User: What surface does this nanobody cover on its target, a response regulator receiver from Chloroflexaceae?

Target: MADSDILLIEDSPSQALNFRLMLERAGYQVQVAPDGLTGWRTARTQLPRMILLDIDLPALDGFQVLSRLKRDQQTRNIPVVMLTHRDRIDSVQRALDLGANDYLFKDDVPYELLNVVSQILALSGQE

Starting nanobody: EVQLVESGGGLVQAGGSLRLSCVASGITLADSVLAWYRQPPGNERDWVATIVDGSTNYADSVKGRFTVSRDNAKNTLYLQMNSLEPEDTATYYCWDGDSDIWGQGTLVTVSS

The predicted pose of the binder on its target:
């Protein structure tokens, strides 16, 4: 039994709460990790259905988390959506090259988060 | 058998320096996510520093004073601690993230 549908790896407590509440209102079970090391460990032990991953994280940055998840046999098939600011658009291609399944700008979250999540999880459910 | 063994702790005056070592056996530290944590007396274990490949990250409280490094030939992780403050008093643990193995810790006491 999975403990959560979504692992949200985000170091800003206010952003993490905002995103979690949106997802929970839509019926998803969400776990929050406040840094990259905690997020990476949680993903490997809980094996969530998908991961929302901030690029700018303390302890282990989002690119390093992404790279490690996609290299590990246990986690490489968990879809990862990168969360970023528009001023980091230069990082989007790097995230996709490292194996991210999609990306989402944080100021688009109010309009796009649930659509992206539902689409990613629909593809995972077809296994 | 996989082990991590810390050493180099001790008593030091505020402003002083120490270098901690963490020697691995049974695993190779190259390519691992490696970190130092510390547990102040009566408190929870707090993250201090991470090294992976050529990248390092530090807790705000130690930036500019501590340097983490790795010697792959000696299979050893280091923490150079400069400008020590009494608040740095803690048991320091090394951690290999890939195997999820901790050392047993080395005590650092910083006196006024």

Expert: It covers a hydrophobic patch formed by target L37, W40, A59 and L60, along with the positively charged R41, R44 and R68. A59 and L60 lie in a loop, the others in helices. Numbering is sequential along each chain and follows no antibody scheme. All structures and changes in binding here come from computation, not measurement.

User: What happens with S32G+G97N in the binder?

Expert: S32 in CDR1 grazes target R68, and G97 in CDR3 makes a backbone hydrogen bond to target R44. The mutant is predicted to diminish binding greatly and has no reliable bound model. Either replacement could be responsible, and the starting design stays.

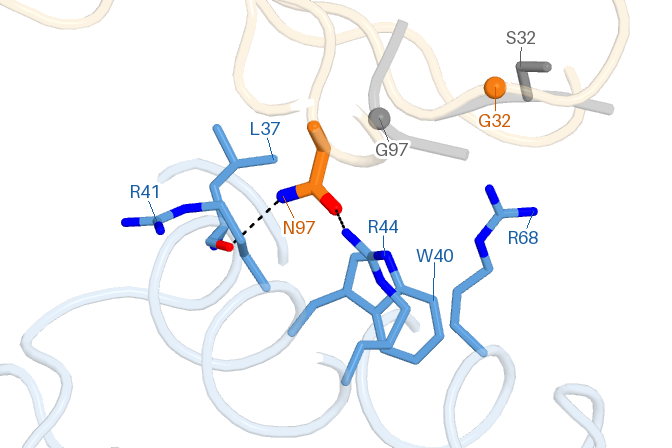
S32G+G97N near target L37, W40, R41, R44 and R68, with old side chains gray, new ones orange and target residues blue. Throughout, dashed lines are the polar contacts of just the one model drawn; a bond that most other predictions lack is treated as absent in the text.

User: What about D98T?

Expert: D98 in CDR3 forms a salt bridge with target R68 and a backbone hydrogen bond to R44. The replacement is predicted to be deleterious. Threonine keeps the backbone bond, and binder V52 gains contact with target L60, but the salt bridge disappears. The missing charge probably explains the loss.

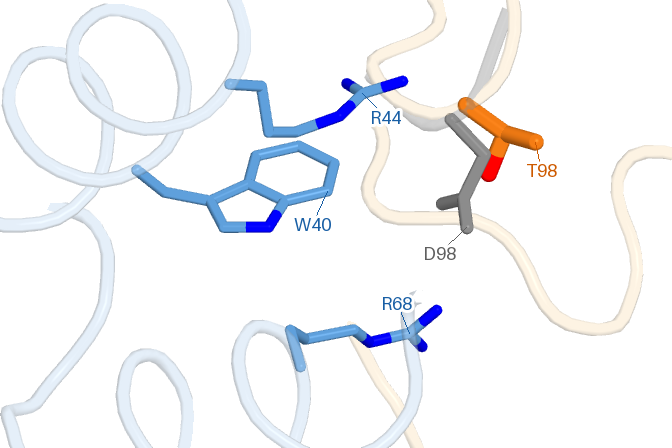
D98T with target W40, R44 and R68.

User: And V52S?

Expert: V52 in CDR2 lightly brushes target L60, Q64 and R68. This replacement is predicted to be neutral, so it is not kept. Serine hydrogen-bonds to R68 and, through its backbone, to Q64, while binder D53 gains a salt bridge with target R71. These polar contacts may only repay the cost of shedding water.

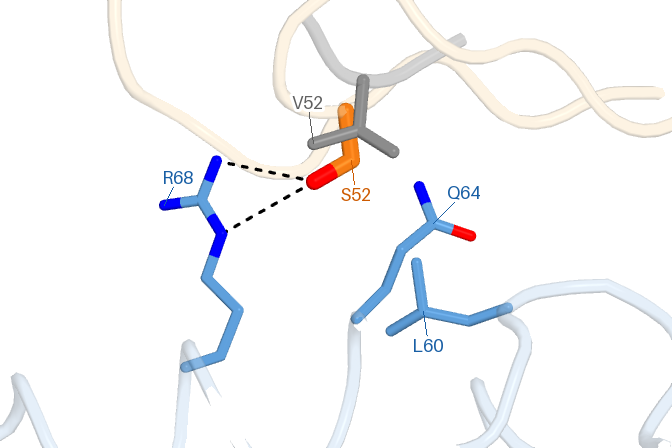
V52S with target L60, Q64 and R68.

User: How does S55Y+G97L fare?

Expert: S55 in CDR2 just reaches target Q64, and the G97 backbone bonds to target R44. The mutant is far inferior by the score. Its placement is uncertain, so contacts cannot show whether one larger side chain or both are at fault.

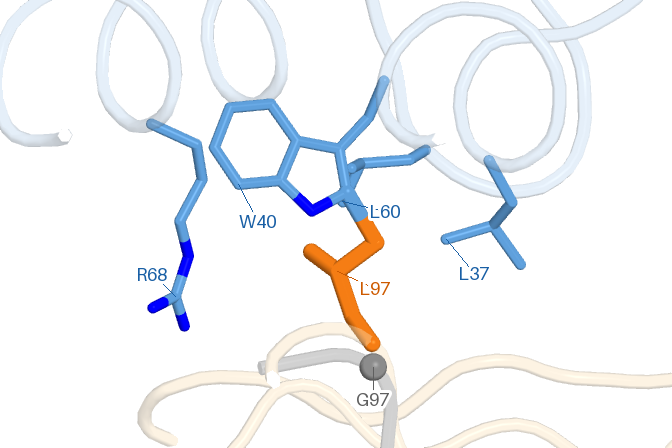
G97L with target L37, W40, L60 and R68.

User: What does V33K do?

Expert: V33 in CDR1 rests against target W40, L60 and R68. Lysine is predicted to diminish binding sharply, and no dependable complex emerges. A long, positive side chain probably suits neither the hydrophobic patch nor the neighboring arginine.

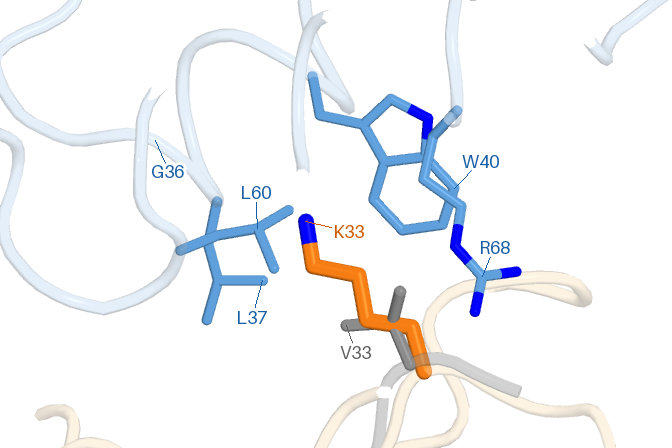
V33K laid onto the earlier design's pose, with target G36, L37, W40, L60 and R68.

User: What about G97F?

Expert: Binder G97 has no side chain and meets target R44 through its backbone. Phenylalanine is predicted to be strongly deleterious, leaving the binding mode unresolved. The ring may not fit, or CDR3 may need a backbone shape that glycine adopts most easily.

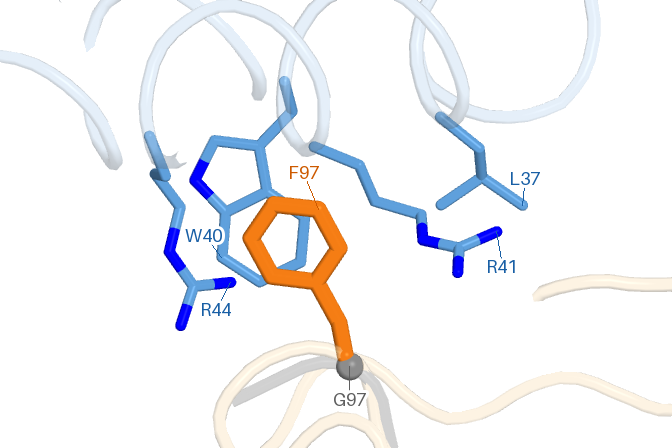
G97F superimposed on the earlier design's pose, with target L37, W40, R41 and R44.

User: And G97S+D100Y?

Expert: In CDR3, G97 bonds to target R44 and D100 forms a salt bridge with target R41. The pair is predicted to diminish binding greatly and cannot be placed with confidence. Even serine may be too much at position 97, but the tyrosine could also be responsible.

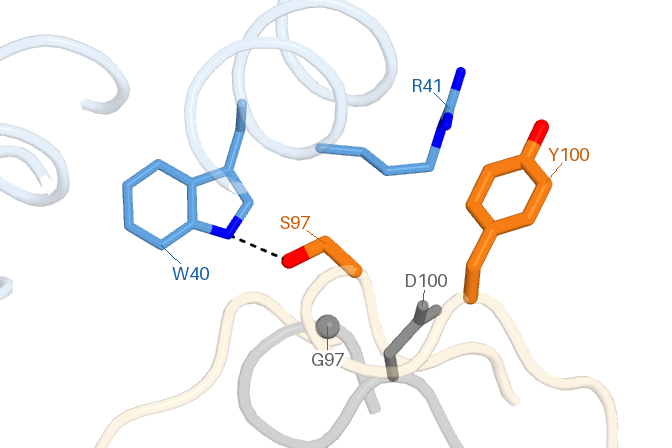
G97S+D100Y with target W40 and R41.

User: How does G97K compare?

Expert: It replaces the same glycine, the backbone partner of target R44. By the score it is far inferior to the starting design, which remains the best design so far. No trustworthy arrangement is found. Nearby arginines might repel lysine, but the similar result with uncharged phenylalanine suggests a shared problem of space or loop shape.

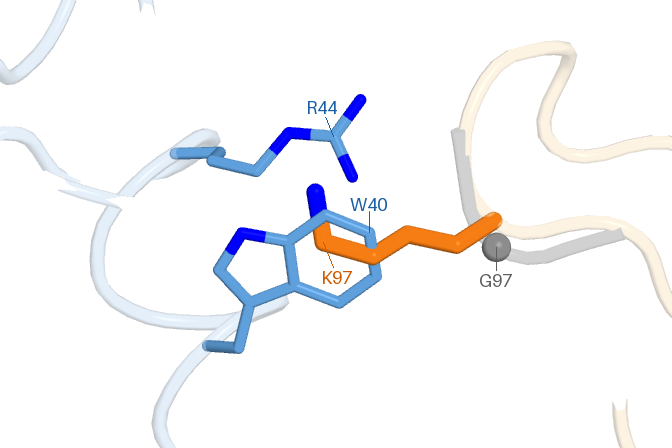
G97K laid onto the earlier design's pose, with target W40 and R44.

User: What happens with L29F+W95L?

Expert: L29 in CDR1 has no lasting contact with the target, while W95 in CDR3 lies against target L37, W40 and R41. The mutant is predicted to boost binding and becomes the best design so far, so both replacements carry forward.

F29 also makes no consistent contact, and L95 keeps L37 and R41 but leaves W40. Elsewhere, binder V33 gains packing with target L37, binder V52 meets target L60, and binder D53 forms a salt bridge with target R71, although the G97 bond to target R44 is lost. The smaller leucine may let the nanobody settle differently, but F29 could contribute by shaping CDR1, and their effects cannot be separated.

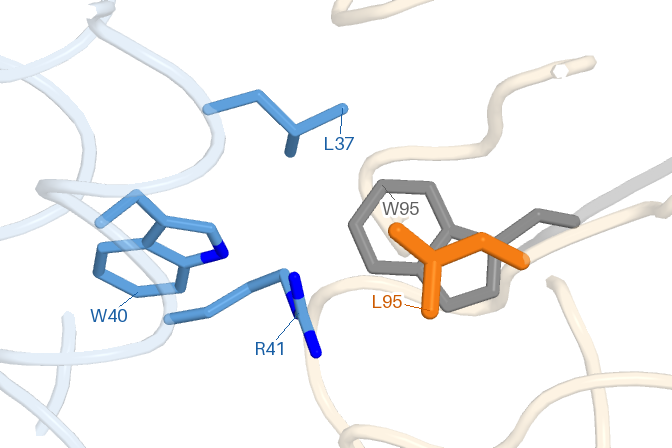
W95L with target L37, W40 and R41.

User: On that background, what does S32G do?

Expert: Binder S32 only skims target R68. The replacement is predicted to be deleterious. Glycine has no stable target contact, and binder D98 loses a hydrogen bond to target W40 that is present in the best design so far. A more flexible CDR1 may unsettle its neighbors.

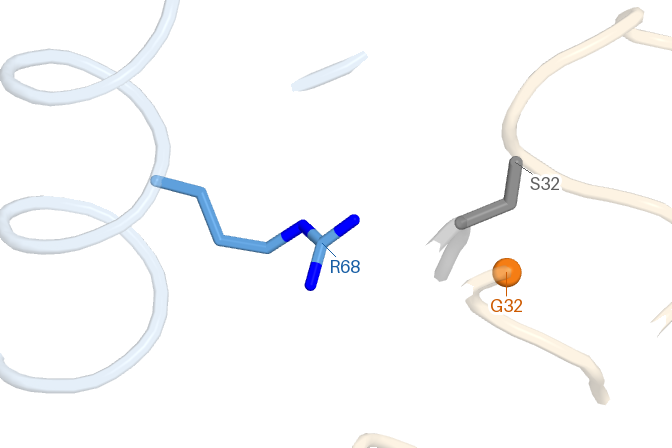
S32G with target R68.

User: What about T50I+D98N?

Expert: T50 in CDR2 hydrogen-bonds to the backbone of target A59. Binder D98 bonds to target W40 and R44 and pairs with the charge of R68. This mutant is inferior by the score.

Isoleucine trades the hydrogen bond for packing against target L37, A59 and L60. Asparagine touches W40 and keeps the backbone bond to R44, but lacks the W40 bond and the salt bridge. Binder G97 regains its bond to R44, while binder V33 and L95 lose target L37 and binder N57 loses a bond to target Q64. The new packing apparently cannot offset these losses, though each replacement's share is unknown.

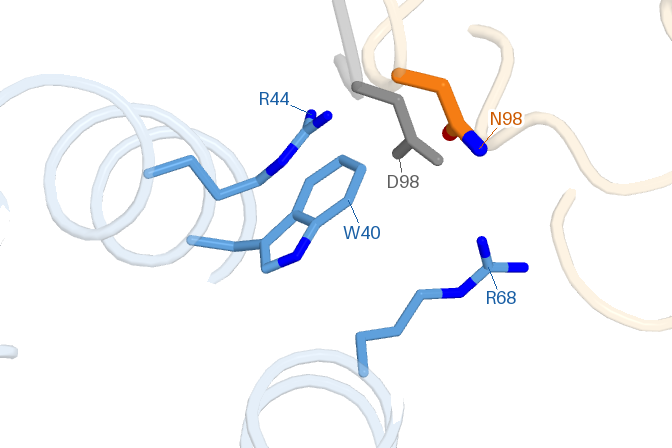
D98N with target W40, R44 and R68.

User: And N57Y+D98P?

Expert: N57 in CDR2 hydrogen-bonds to target Q64 and the A59 backbone, while binder D98 engages target W40, R44 and R68. Together the replacements are predicted to diminish binding. Tyrosine lies against target A59 and D61 and hydrogen-bonds to D61. Proline touches W40 and retains the backbone bond to R44, while binder V33 and L95 again lose target L37. The missing R68 salt bridge is a plausible cause, as with D98T, though the tyrosine may contribute.

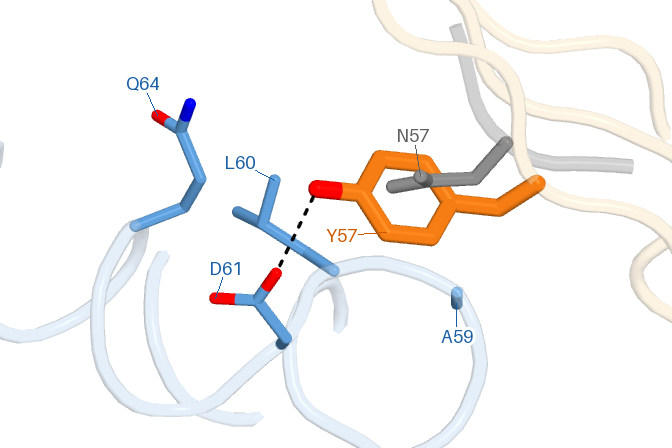
N57Y with target A59, L60, D61 and Q64.

User: How does T50M fare?

Expert: Binder T50 bonds to the target loop at the A59 backbone. Methionine is predicted to be highly deleterious, with no well-defined complex. It lacks threonine's hydroxyl, but so does isoleucine, which still allowed a modelled interface, so its greater length may be an added problem.

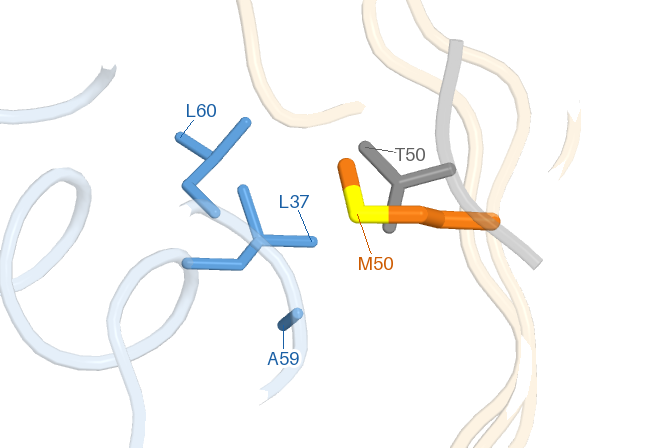
T50M with target L37, A59 and L60.

User: What about S32W+T50A?

Expert: Binder S32 grazes target R68, and binder T50 supplies the bond to target A59. The mutant is far inferior by the score, and its position on the target is unclear. Tryptophan may crowd CDR1, and alanine removes the hydroxyl, but neither effect is isolated.

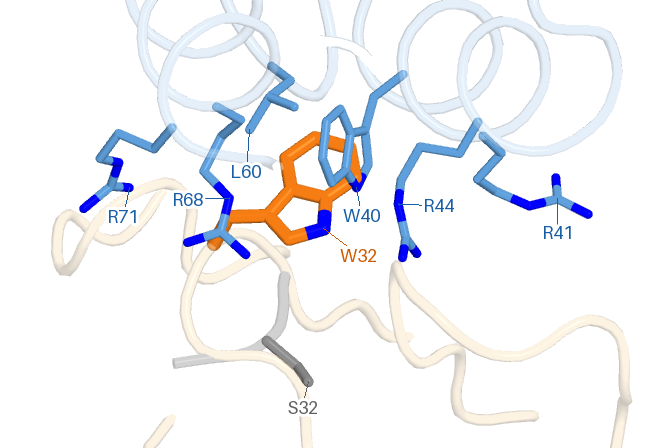
S32W superimposed on the earlier design's pose, with target W40, R41, R44, L60, R68 and R71.

User: What does D31E+V33T do?

Expert: In CDR1, the D31 backbone bonds to target R68, and V33 sits against target L37, L60 and R68. The pair is predicted to diminish binding severely, leaving no reliable contacts to inspect. Threonine resembles valine in shape but brings a hydroxyl to a hydrophobic spot, which may be costly. The longer glutamate could also disturb the loop.

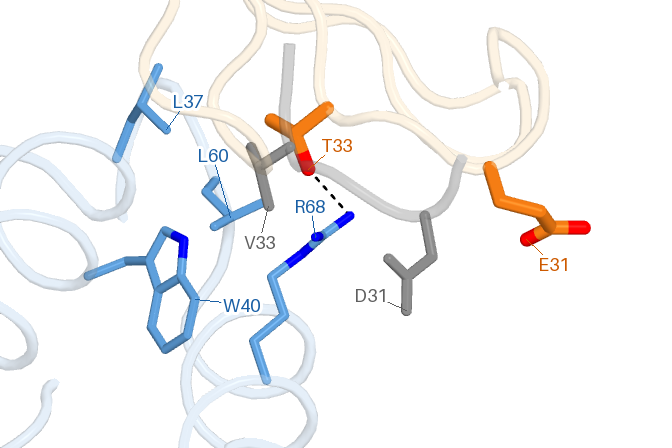
D31E+V33T with target L37, W40, L60 and R68.

User: And T50M+S55H?

Expert: In CDR2, T50 bonds to target A59 and S55 has only a glancing contact with target Q64. This combination is predicted to be strongly deleterious and yields no convincing bound structure. T50M does as much alone, so histidine offers no evident rescue.

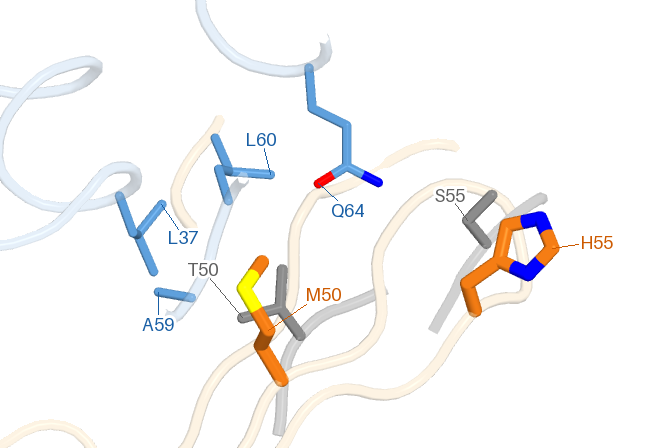
T50M+S55H with target L37, A59, L60 and Q64.

User: What happens with V33Y+D53G?

Expert: Binder V33 nestles against target L37, L60 and R68, while D53 in CDR2 forms salt bridges with target R68 and R71. By the score the mutant is far inferior, and its orientation is unresolved. Tyrosine may be too bulky and glycine gives up the charge, so either could account for the result.

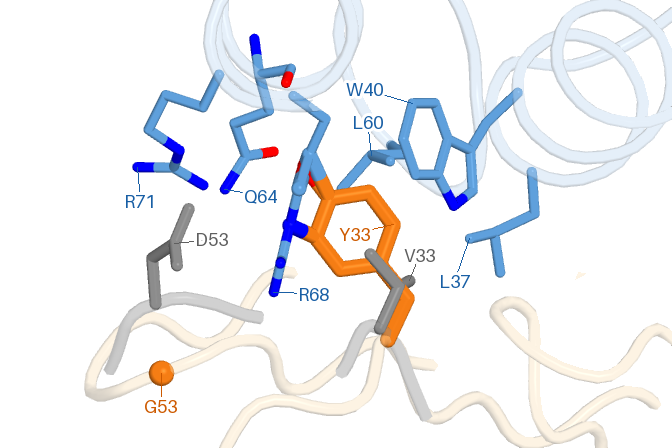
V33Y+D53G with target L37, W40, L60, Q64, R68 and R71.

User: What about D100S?

Expert: D100 in CDR3 forms a salt bridge with target R41. The replacement is predicted to boost binding relative to L29F+W95L, and it is kept. Serine hydrogen-bonds to the same arginine. The contacts alone do not explain the gain, though a neutral side chain may cost less to take out of water.

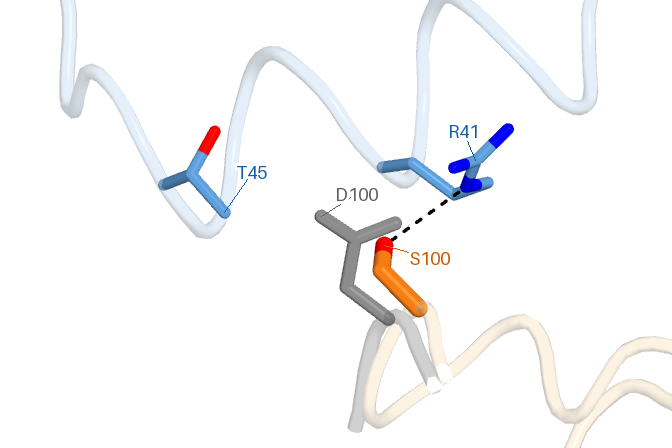
D100S with target R41 and T45.

User: Which design is best overall?

Expert: It is L29F+W95L+D100S, which is far superior to the starting design by the score and has a confidently predicted interface.

Final nanobody: EVQLVESGGGLVQAGGSLRLSCVASGITFADSVLAWYRQPPGNERDWVATIVDGSTNYADSVKGRFTVSRDNAKNTLYLQMNSLEPEDTATYYCLDGDSSIWGQGTLVTVSS

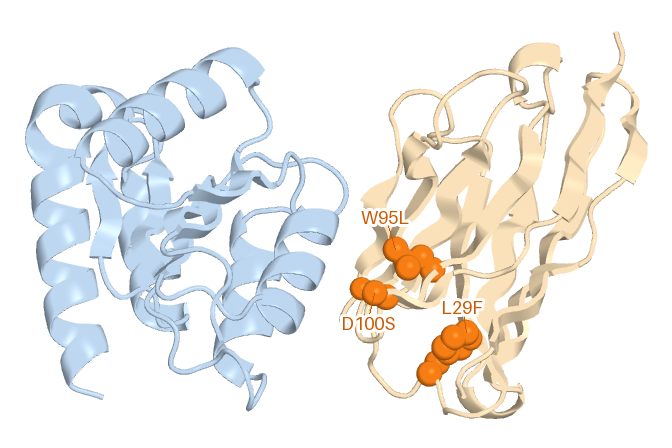
The whole final complex, with the target pale blue, the binder pale orange and the side chains of L29F+W95L+D100S as orange spheres.

User: What does this target want from a binder?

Expert: The predictions favor hydrophobic packing on the patch, with polar partners around it. Binder V33 covers target L37, L60 and R68 and appears to need a compact, nonpolar side chain. Framework Y37 and W47 cover target L37 and A59, though neither is varied here. Leucine at binder position 95 meets target L37 and R41 and is favored in combination with F29, while position 52 accepts valine or serine.

For the polar contacts, the predictions favor aspartate at binder position 98, which engages target W40, R44 and R68, and threonine at 50, which bonds to the target A59 backbone. The best design also keeps binder D53 against target R68 and R71, binder N57 against target A59 and Q64, and the D31 backbone bond to R68. Not every arginine needs an acid, since serine is preferred to aspartate at binder position 100, facing target R41.

In the binder, the predictions argue against removing the charge at 98, or placing lysine at 33, methionine at 50 or glycine at 32. Every mutant that alters V33 or G97 is far inferior by the score, so both are best left in place, although several of those mutants also carry a second replacement.